# A nanobody against a PAS domain-containing protein from Methanoplanus

A proline sits in a loop of the target, a PAS domain-containing protein from Methanoplanus, between a histidine and an aspartate. With a nearby phenylalanine, a helix and neighbouring loops, it forms the site that this nanobody is modelled to bind. All structures and binding effects here come from calculation, not experiment.

Target sequence: MDFLRKKNDQSRLYRFAFHYSPVGICIISHPDFEILEINRSFTEMVCSGADVKGKLFSSVWEKTKERDILMTGIVRNGVFGWERLKLKGPEDSGSVYLVHGVMFDDSYIMISVKIPEET

Starting nanobody: QVQLQESGGGLVQAGGSLRLSCAASGRTDLILAMGWYRQAPGKERELVATIYKGGSTSYADSVRGRFTIARDNAKNTVYLQMNSLNPEDTAVYYCNAKVYNPGDGTPADYWGQGTQVTVSS

Modelled complex:
Amino acid sequence: MDFLRKKNDQSRLYRFAFHYSPVGICIISHPDFEILEINRSFTEMVCSGADVKGKLFSSVWEKTKERDILMTGIVRNGVFGWERLKLKGPEDSGSVYLVHGVMFDDSYIMISVKIPEET
Amino acid sequence: QVQLQESGGGLVQAGGSLRLSCAASGRTDLILAMGWYRQAPGKERELVATIYKGGSTSYADSVRGRFTIARDNAKNTVYLQMNSLNPEDTAVYYCNAKVYNPGDGTPADYWGQGTQVTVSS
């Protein structure tokens, strides 16, 4: 009883931490690149609030050299970034992000984004 | 572009063994996973086994414990060791690679020509 309640409470805490992180996070499947989880920050920064869970990751950013640098870096090396990249949504001219990507297990890729600060 | 070349199919008696090979060439650095599918006459192509870039493997329930998928990274070659074969394993076996293609953004499947495996009773 208490053991199951602790497990459920811990899972709820992790979901809150994920969605309220100031870093945008999107988790996609490997090898199909389906969007499995996406947090609030990523949705607001990159997707203009649109719900893209269950879609292919190619729907997030259009074909550009910089998208391919990100994705080939992750595929070849298992990790990419943090790097400044200009990435373009389907209906915009592009925005500059700090982007990081990592493959964990053979099952998941986590893509993290921040808005670059002026320093 | 990835090209896949299968070999090792043939005729074998029930209880026997075969080893299939699939050599990959072309843009092999962007392969995400390789595997084997099979298609018996009048049936849909079904997944048999997968090996992922990081070395993890998965198998269809019908072959678990009898088939083993393995990879030789130096040769860009994947093997399917098939033991304890029975007539229901009779099918054309296809090598598959899932590959990230720059520009498309969506991984794509590439297929070999297939190799016939026939298991006689």

Residues are numbered sequentially along each chain, not by an antibody scheme. Every substitution is in the binder, and each mutant is compared with the parent sequence, the best design so far.

## 1. What does p.Tyr100Leu do in CDR3?

The mutant scores far below the parent sequence. The binder's Tyr100 lies against target Phe33, Met71 and Thr72 and hydrogen-bonds to Asp68. With leucine, no reliable complex is predicted, perhaps because the shorter side chain cannot cover the same surface.

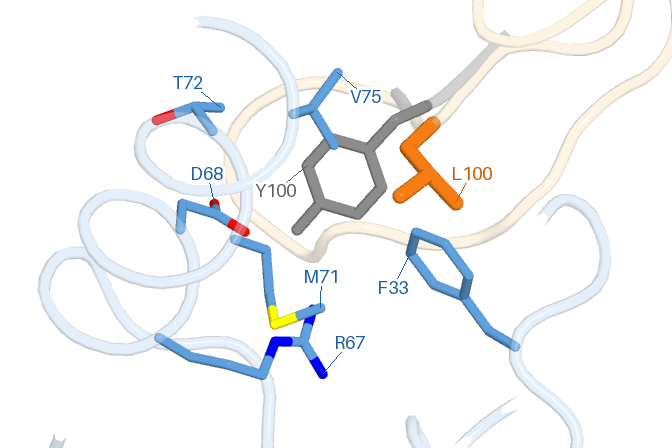
p.Tyr100Leu laid onto the parent's pose, with the old side chain gray, the new one orange and target residues, including Phe33, Asp68 and Met71, blue. Only one of the repeated predictions is pictured each time, with dashes for its possible hydrogen bonds; some don't hold up in repeat predictions, and the text doesn't count them.

## 2. How does p.Gly55Lys/p.Tyr100Val fare?

It falls far below the parent, and its placement is uncertain. Valine removes the aromatic ring from CDR3, while lysine adds bulk where CDR2's Gly55 makes a backbone hydrogen bond to target Asp106. Either could be responsible.

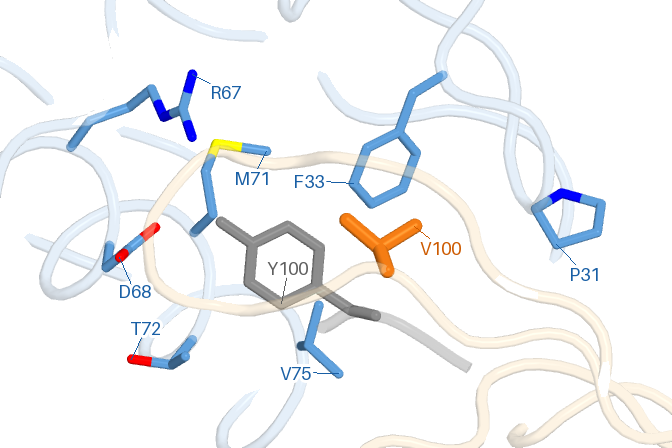
p.Tyr100Val laid onto the parent's pose near target Phe33, Asp68, Met71 and Thr72.

## 3. What follows from p.Tyr100Phe/p.Gly105Gln?

This pair scores below the parent. Phe100 keeps the ring's packing and adds target Val75, but cannot hydrogen-bond to Asp68. Gln105 rests against that aspartate, whereas glycine only grazed the target. Elsewhere, binder Lys53 gains a hydrogen bond, Gly54 loses one, and Leu30 and Ala33 lose packing. The cost cannot be assigned to one substitution.

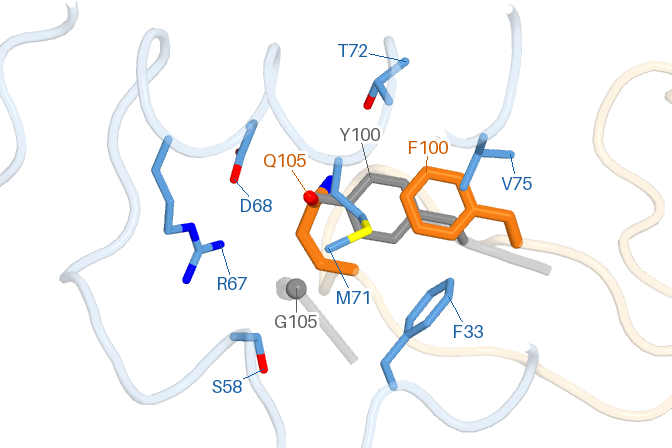
p.Tyr100Phe/p.Gly105Gln with target Phe33, Asp68, Met71 and Val75.

## 4. What is the effect of p.Thr106Asp?

The mutant scores above the parent and becomes the new parent sequence. Like threonine, the CDR3 aspartate hydrogen-bonds to target Ser58, and it also touches Leu56. A carboxylate may be the stronger partner for the serine hydroxyl. The gain comes even though binder Leu30 loses contact with target Val75, and Tyr100 with Thr72.

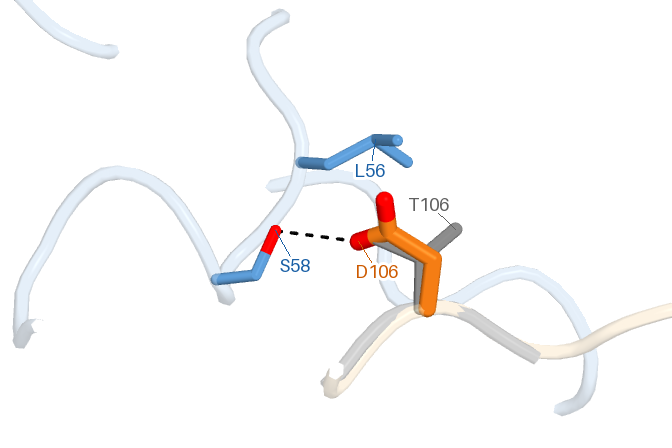
p.Thr106Asp beside target Leu56 and Ser58.

## 5. Where does p.Leu32Trp/p.Gly54Asn land?

It lands far below the parent, with no dependable pose. CDR1's Leu32 nestles among target His30, Pro31, Phe33 and Val75, where tryptophan may be too large. Asparagine also replaces a CDR2 glycine whose backbone bonds to target Asp106, so the cause is unresolved.

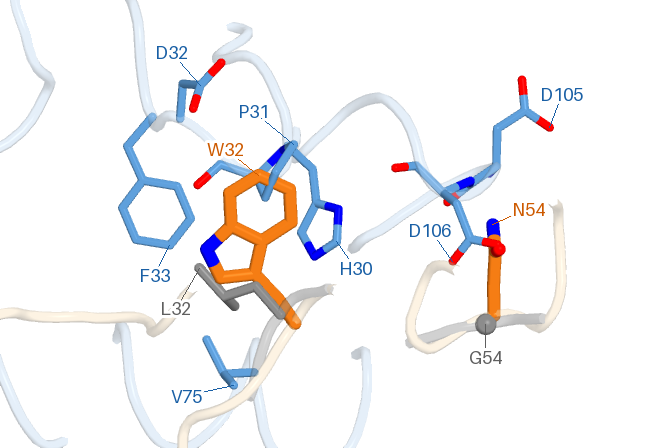
p.Leu32Trp/p.Gly54Asn laid onto the parent's pose near target His30, Pro31, Phe33 and Asp106.

## 6. What happens with p.Gly55Glu/p.Ser56Tyr?

The result is far below the parent. Both CDR2 positions face target Asp106. Glu55 loses glycine's backbone hydrogen bond and brings a negative charge toward the aspartate. Tyr56 keeps the backbone bond and packing but loses serine's side-chain bond. Thinner hydrogen bonding around this carboxylate is a plausible cause.

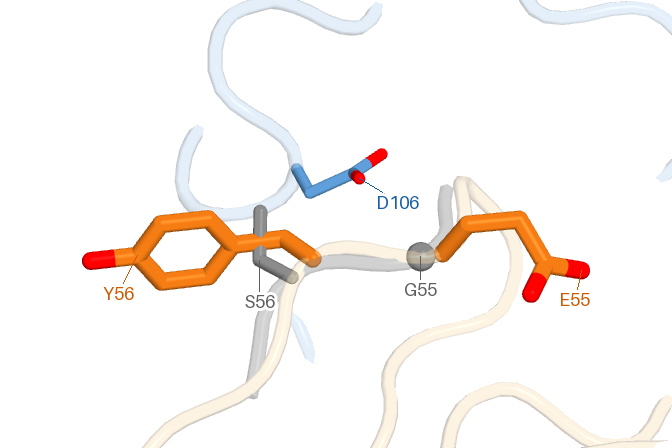
p.Gly55Glu/p.Ser56Tyr beside target Asp106.

## 7. How does p.Leu32Phe compare?

It scores far below the parent, and the model finds no convincing way to dock it. Phenylalanine is hydrophobic like leucine, so shape is the likelier problem: the space between target His30, Pro31, Phe33 and Val75 seems to suit a branched side chain better than a broad ring.

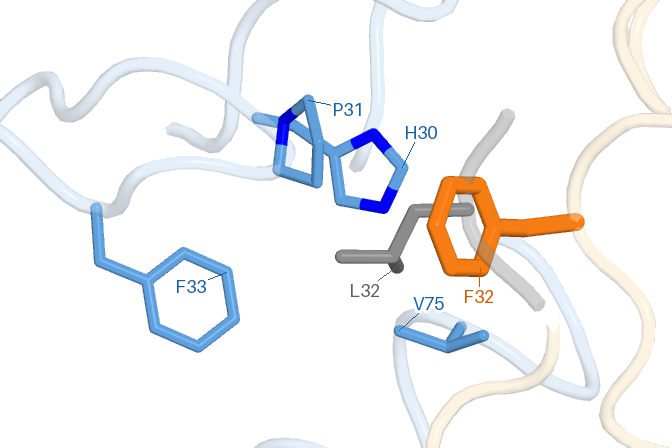
p.Leu32Phe among target His30, Pro31, Phe33 and Val75.

## 8. What comes of p.Arg27Gln/p.Gly105Ile?

The mutant scores about level with the parent, which is retained. Gln27 removes a CDR1 positive charge near target Arg76 and makes no lasting contact. Ile105 packs against target Ser58, Arg67 and Met71, which glycine hardly reached. Binder Tyr100 gains hydrogen bonds to target Thr72, while Gly54 loses its bond to target Asp106. Gains and losses may cancel.

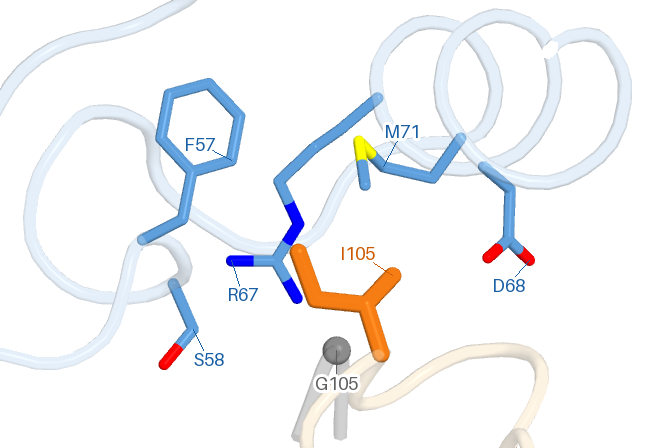
p.Gly105Ile with target Ser58, Arg67 and Met71.

## 9. What does p.Asp106Phe change?

The design drops far below the parent. The binder's new ring still touches target Leu56 but cannot hydrogen-bond to Ser58, and binder Asp104 loses its backbone bond to target Arg67. Hydrophobic contact seems a poor replacement for the polar link.

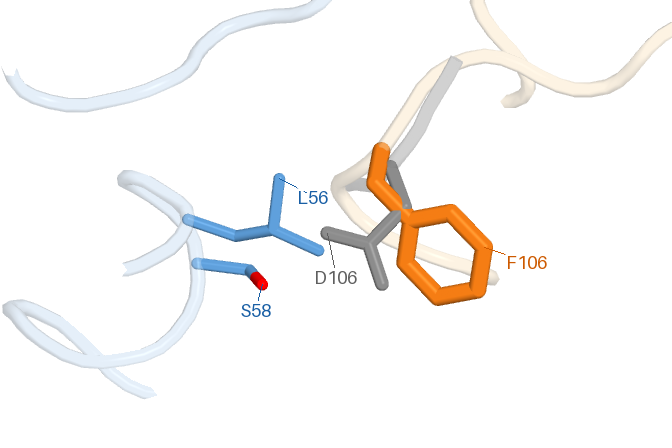
p.Asp106Phe beside target Leu56 and Ser58.

## 10. How does p.Tyr52Asp/p.Asp104Arg perform?

This pair scores far below the parent. CDR2's Tyr52 packs against target Pro31 and Asp106; aspartate gives that up and sets like charges together. Binder Gly54, Gly55 and Ser56 each lose a hydrogen bond to that target aspartate. In CDR3, Arg104 loses the backbone bond to target Arg67, though Pro102 gains one. Repulsion at CDR2 is a reasonable suspect, but it is not tested alone.

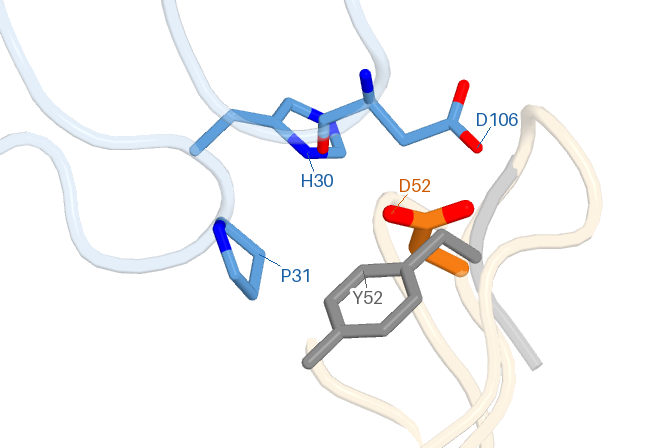
p.Tyr52Asp near target His30, Pro31 and Asp106.

## 11. What is the outcome of p.Asp29Glu?

It scores about the same as the parent and is not kept. CDR1's Asp29 forms a salt bridge with target Arg76, while the longer glutamate only leans against it. Binder Arg27 no longer sits close to that arginine, which may offset the loss.

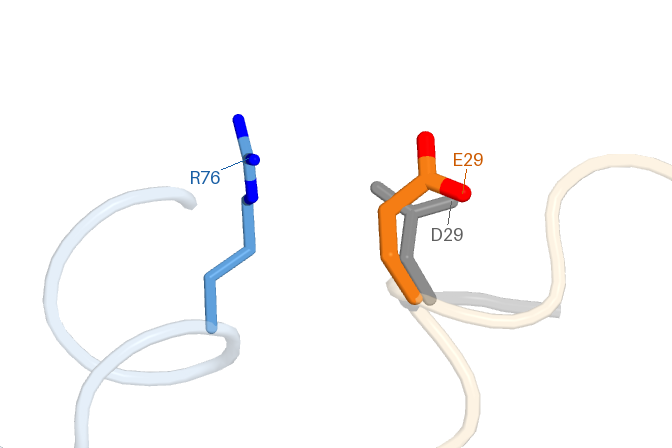
p.Asp29Glu beside target Arg76.

## 12. Where does p.Lys98Arg/p.Asp104Thr stand?

It scores above the parent, and both substitutions are carried forward. CDR3's Arg98 preserves lysine's salt bridge with target Asp32 and its packing on Pro31, and adds a hydrogen bond to the Pro31 backbone. Thr104 only brushes the target, giving up the backbone bond to Arg67, and binder Tyr100 loses its bond to target Asp68. Arginine's ability to donate several hydrogen bonds could explain the gain, but removing the charge at 104 may contribute.

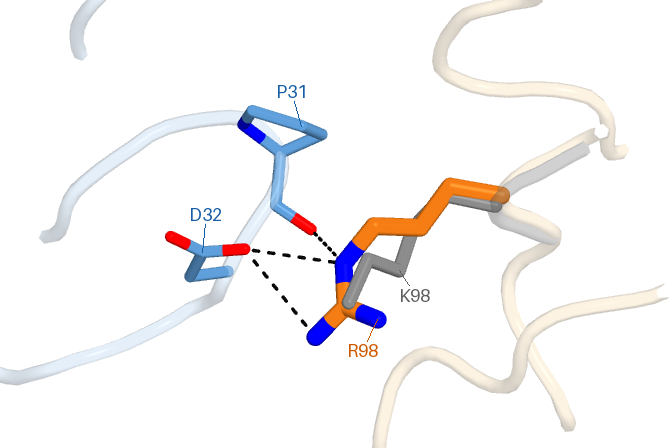
p.Lys98Arg with target Pro31 and Asp32.

## 13. What results from p.Leu32Phe/p.Ser56Arg?

The mutant falls far below the parent and has no trustworthy pose. Arginine might complement target Asp106, but it replaces a serine already hydrogen-bonded there. Since p.Leu32Phe alone has a similar effect in mutant 7, little can be learned about Arg56.

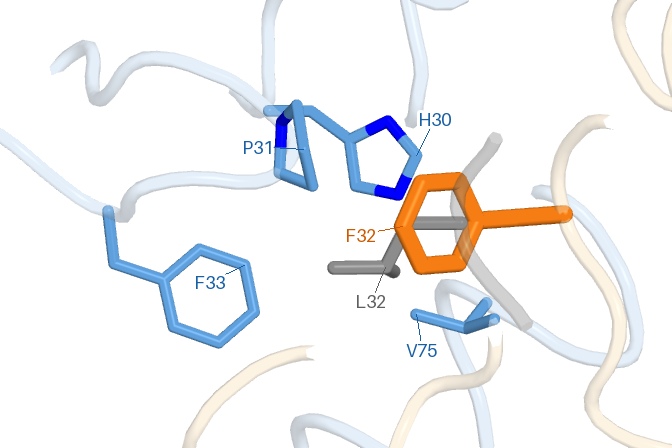
p.Leu32Phe near target His30, Pro31, Phe33 and Val75.

## 14. What does p.Asp106Ile do?

It scores far below the parent, without a well-defined complex. Isoleucine is much smaller than the phenylalanine tried at this binder position, yet it too lacks a group to bond with target Ser58. This suggests that polarity matters here.

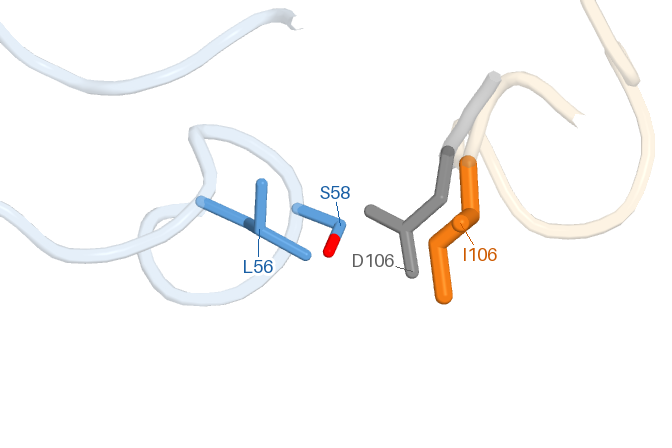
p.Asp106Ile laid onto the parent's pose beside target Leu56 and Ser58.

## 15. How does p.Pro102Leu turn out?

The two designs score about equally, so proline stays. This CDR3 position trades a backbone hydrogen bond to target Arg67 for one to Lys63, and leucine packs against Asp68. The loop appears able to exchange partners at little cost.

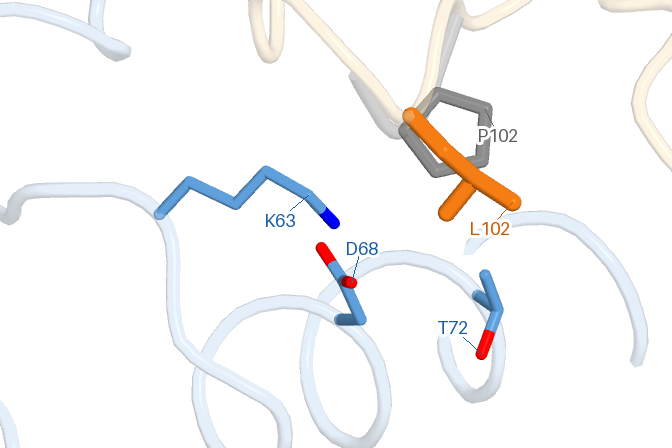
p.Pro102Leu near target Lys63, Asp68 and Thr72.

## 16. What happens with p.Ala33Ser?

The mutant scores roughly on a par with the parent and is set aside. CDR1's Ala33 rests on target Pro31, which serine scarcely touches. That small contact probably contributes little.

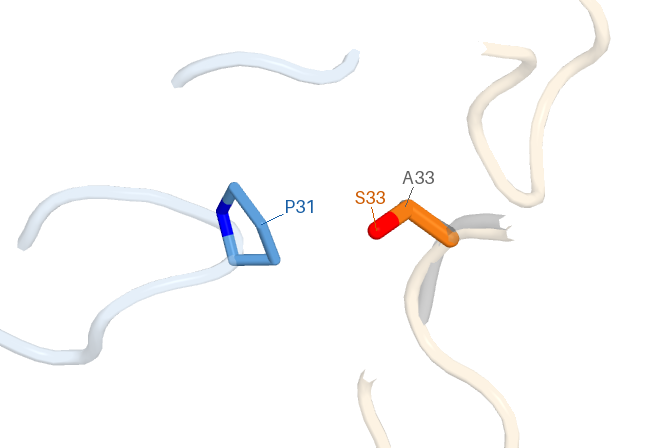
p.Ala33Ser beside target Pro31.

## 17. How does p.Asp106Tyr fare?

It comes out far below the parent, with its position on the target unresolved. Tyrosine has a hydroxyl, but at the end of a long ring, probably poorly placed to replace the binder aspartate's bond to target Ser58.

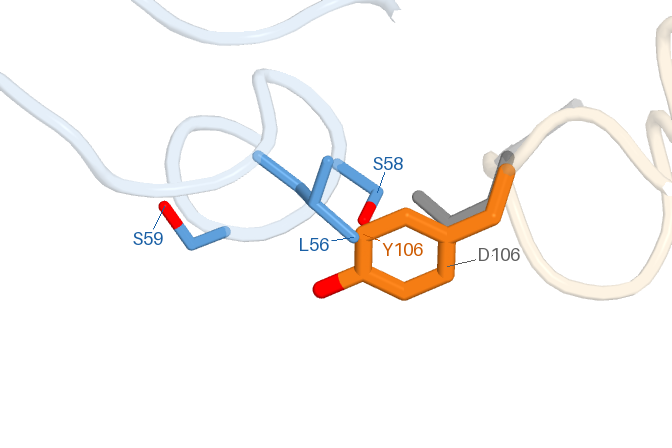
p.Asp106Tyr laid onto the parent's pose near target Leu56, Ser58 and Ser59.

## 18. What is the effect of p.Gly54Asn/p.Ser56Leu?

The pair scores far below the parent. Asn54 replaces glycine's backbone bond with new hydrogen bonds and packing at target Asp106, but Leu56 loses both of serine's bonds to it. Binder Tyr52 also loses contact with that aspartate, and Lys53 with target Val75 and Arg76. Larger side chains may unseat CDR2, though neither is tested alone.

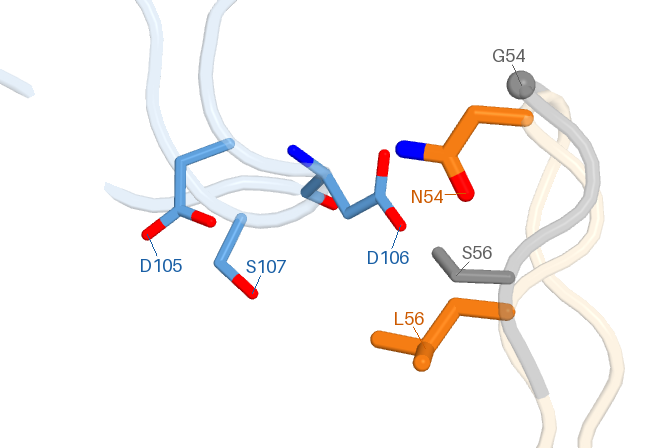
p.Gly54Asn/p.Ser56Leu near target Asp105, Asp106 and Ser107.

## Which design is best overall?

Mutant 12, carrying p.Lys98Arg/p.Asp104Thr/p.Thr106Asp, scores above the starting nanobody and has a confidently predicted interface.

Final sequence: QVQLQESGGGLVQAGGSLRLSCAASGRTDLILAMGWYRQAPGKERELVATIYKGGSTSYADSVRGRFTIARDNAKNTVYLQMNSLNPEDTAVYYCNARVYNPGTGDPADYWGQGTQVTVSS

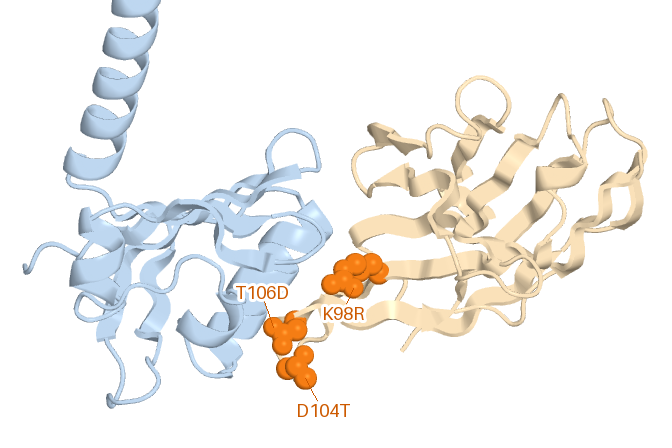
The final complex, with the target pale blue, the binder pale orange and the side chains that differ from the start as orange spheres.

## What does this target want from a binder?

The predictions favor leucine at binder position 32, fitted against target His30, Pro31, Phe33 and Val75, and tyrosine at 100, spanning target Phe33 and the helix around Met71. At binder position 106 they favor a short polar side chain that bonds to target Ser58, with aspartate ahead of threonine. Arginine at 98, modelled to engage target Pro31 and Asp32, is favored in combination with Thr104.

Around target Asp106, the preferred arrangement is the original Tyr52, Gly54, Gly55 and Ser56, although the evidence comes only from paired substitutions. Binder positions 29, 33 and 102 tolerate the changes tried, as do 27 and 105 in one pairing, without predicted gain.

The predictions argue against aromatic rings at binder position 32, smaller aliphatic side chains at 100, hydrophobic or bulky residues at 106, and added bulk or negative charge where CDR2 meets the target's aspartate.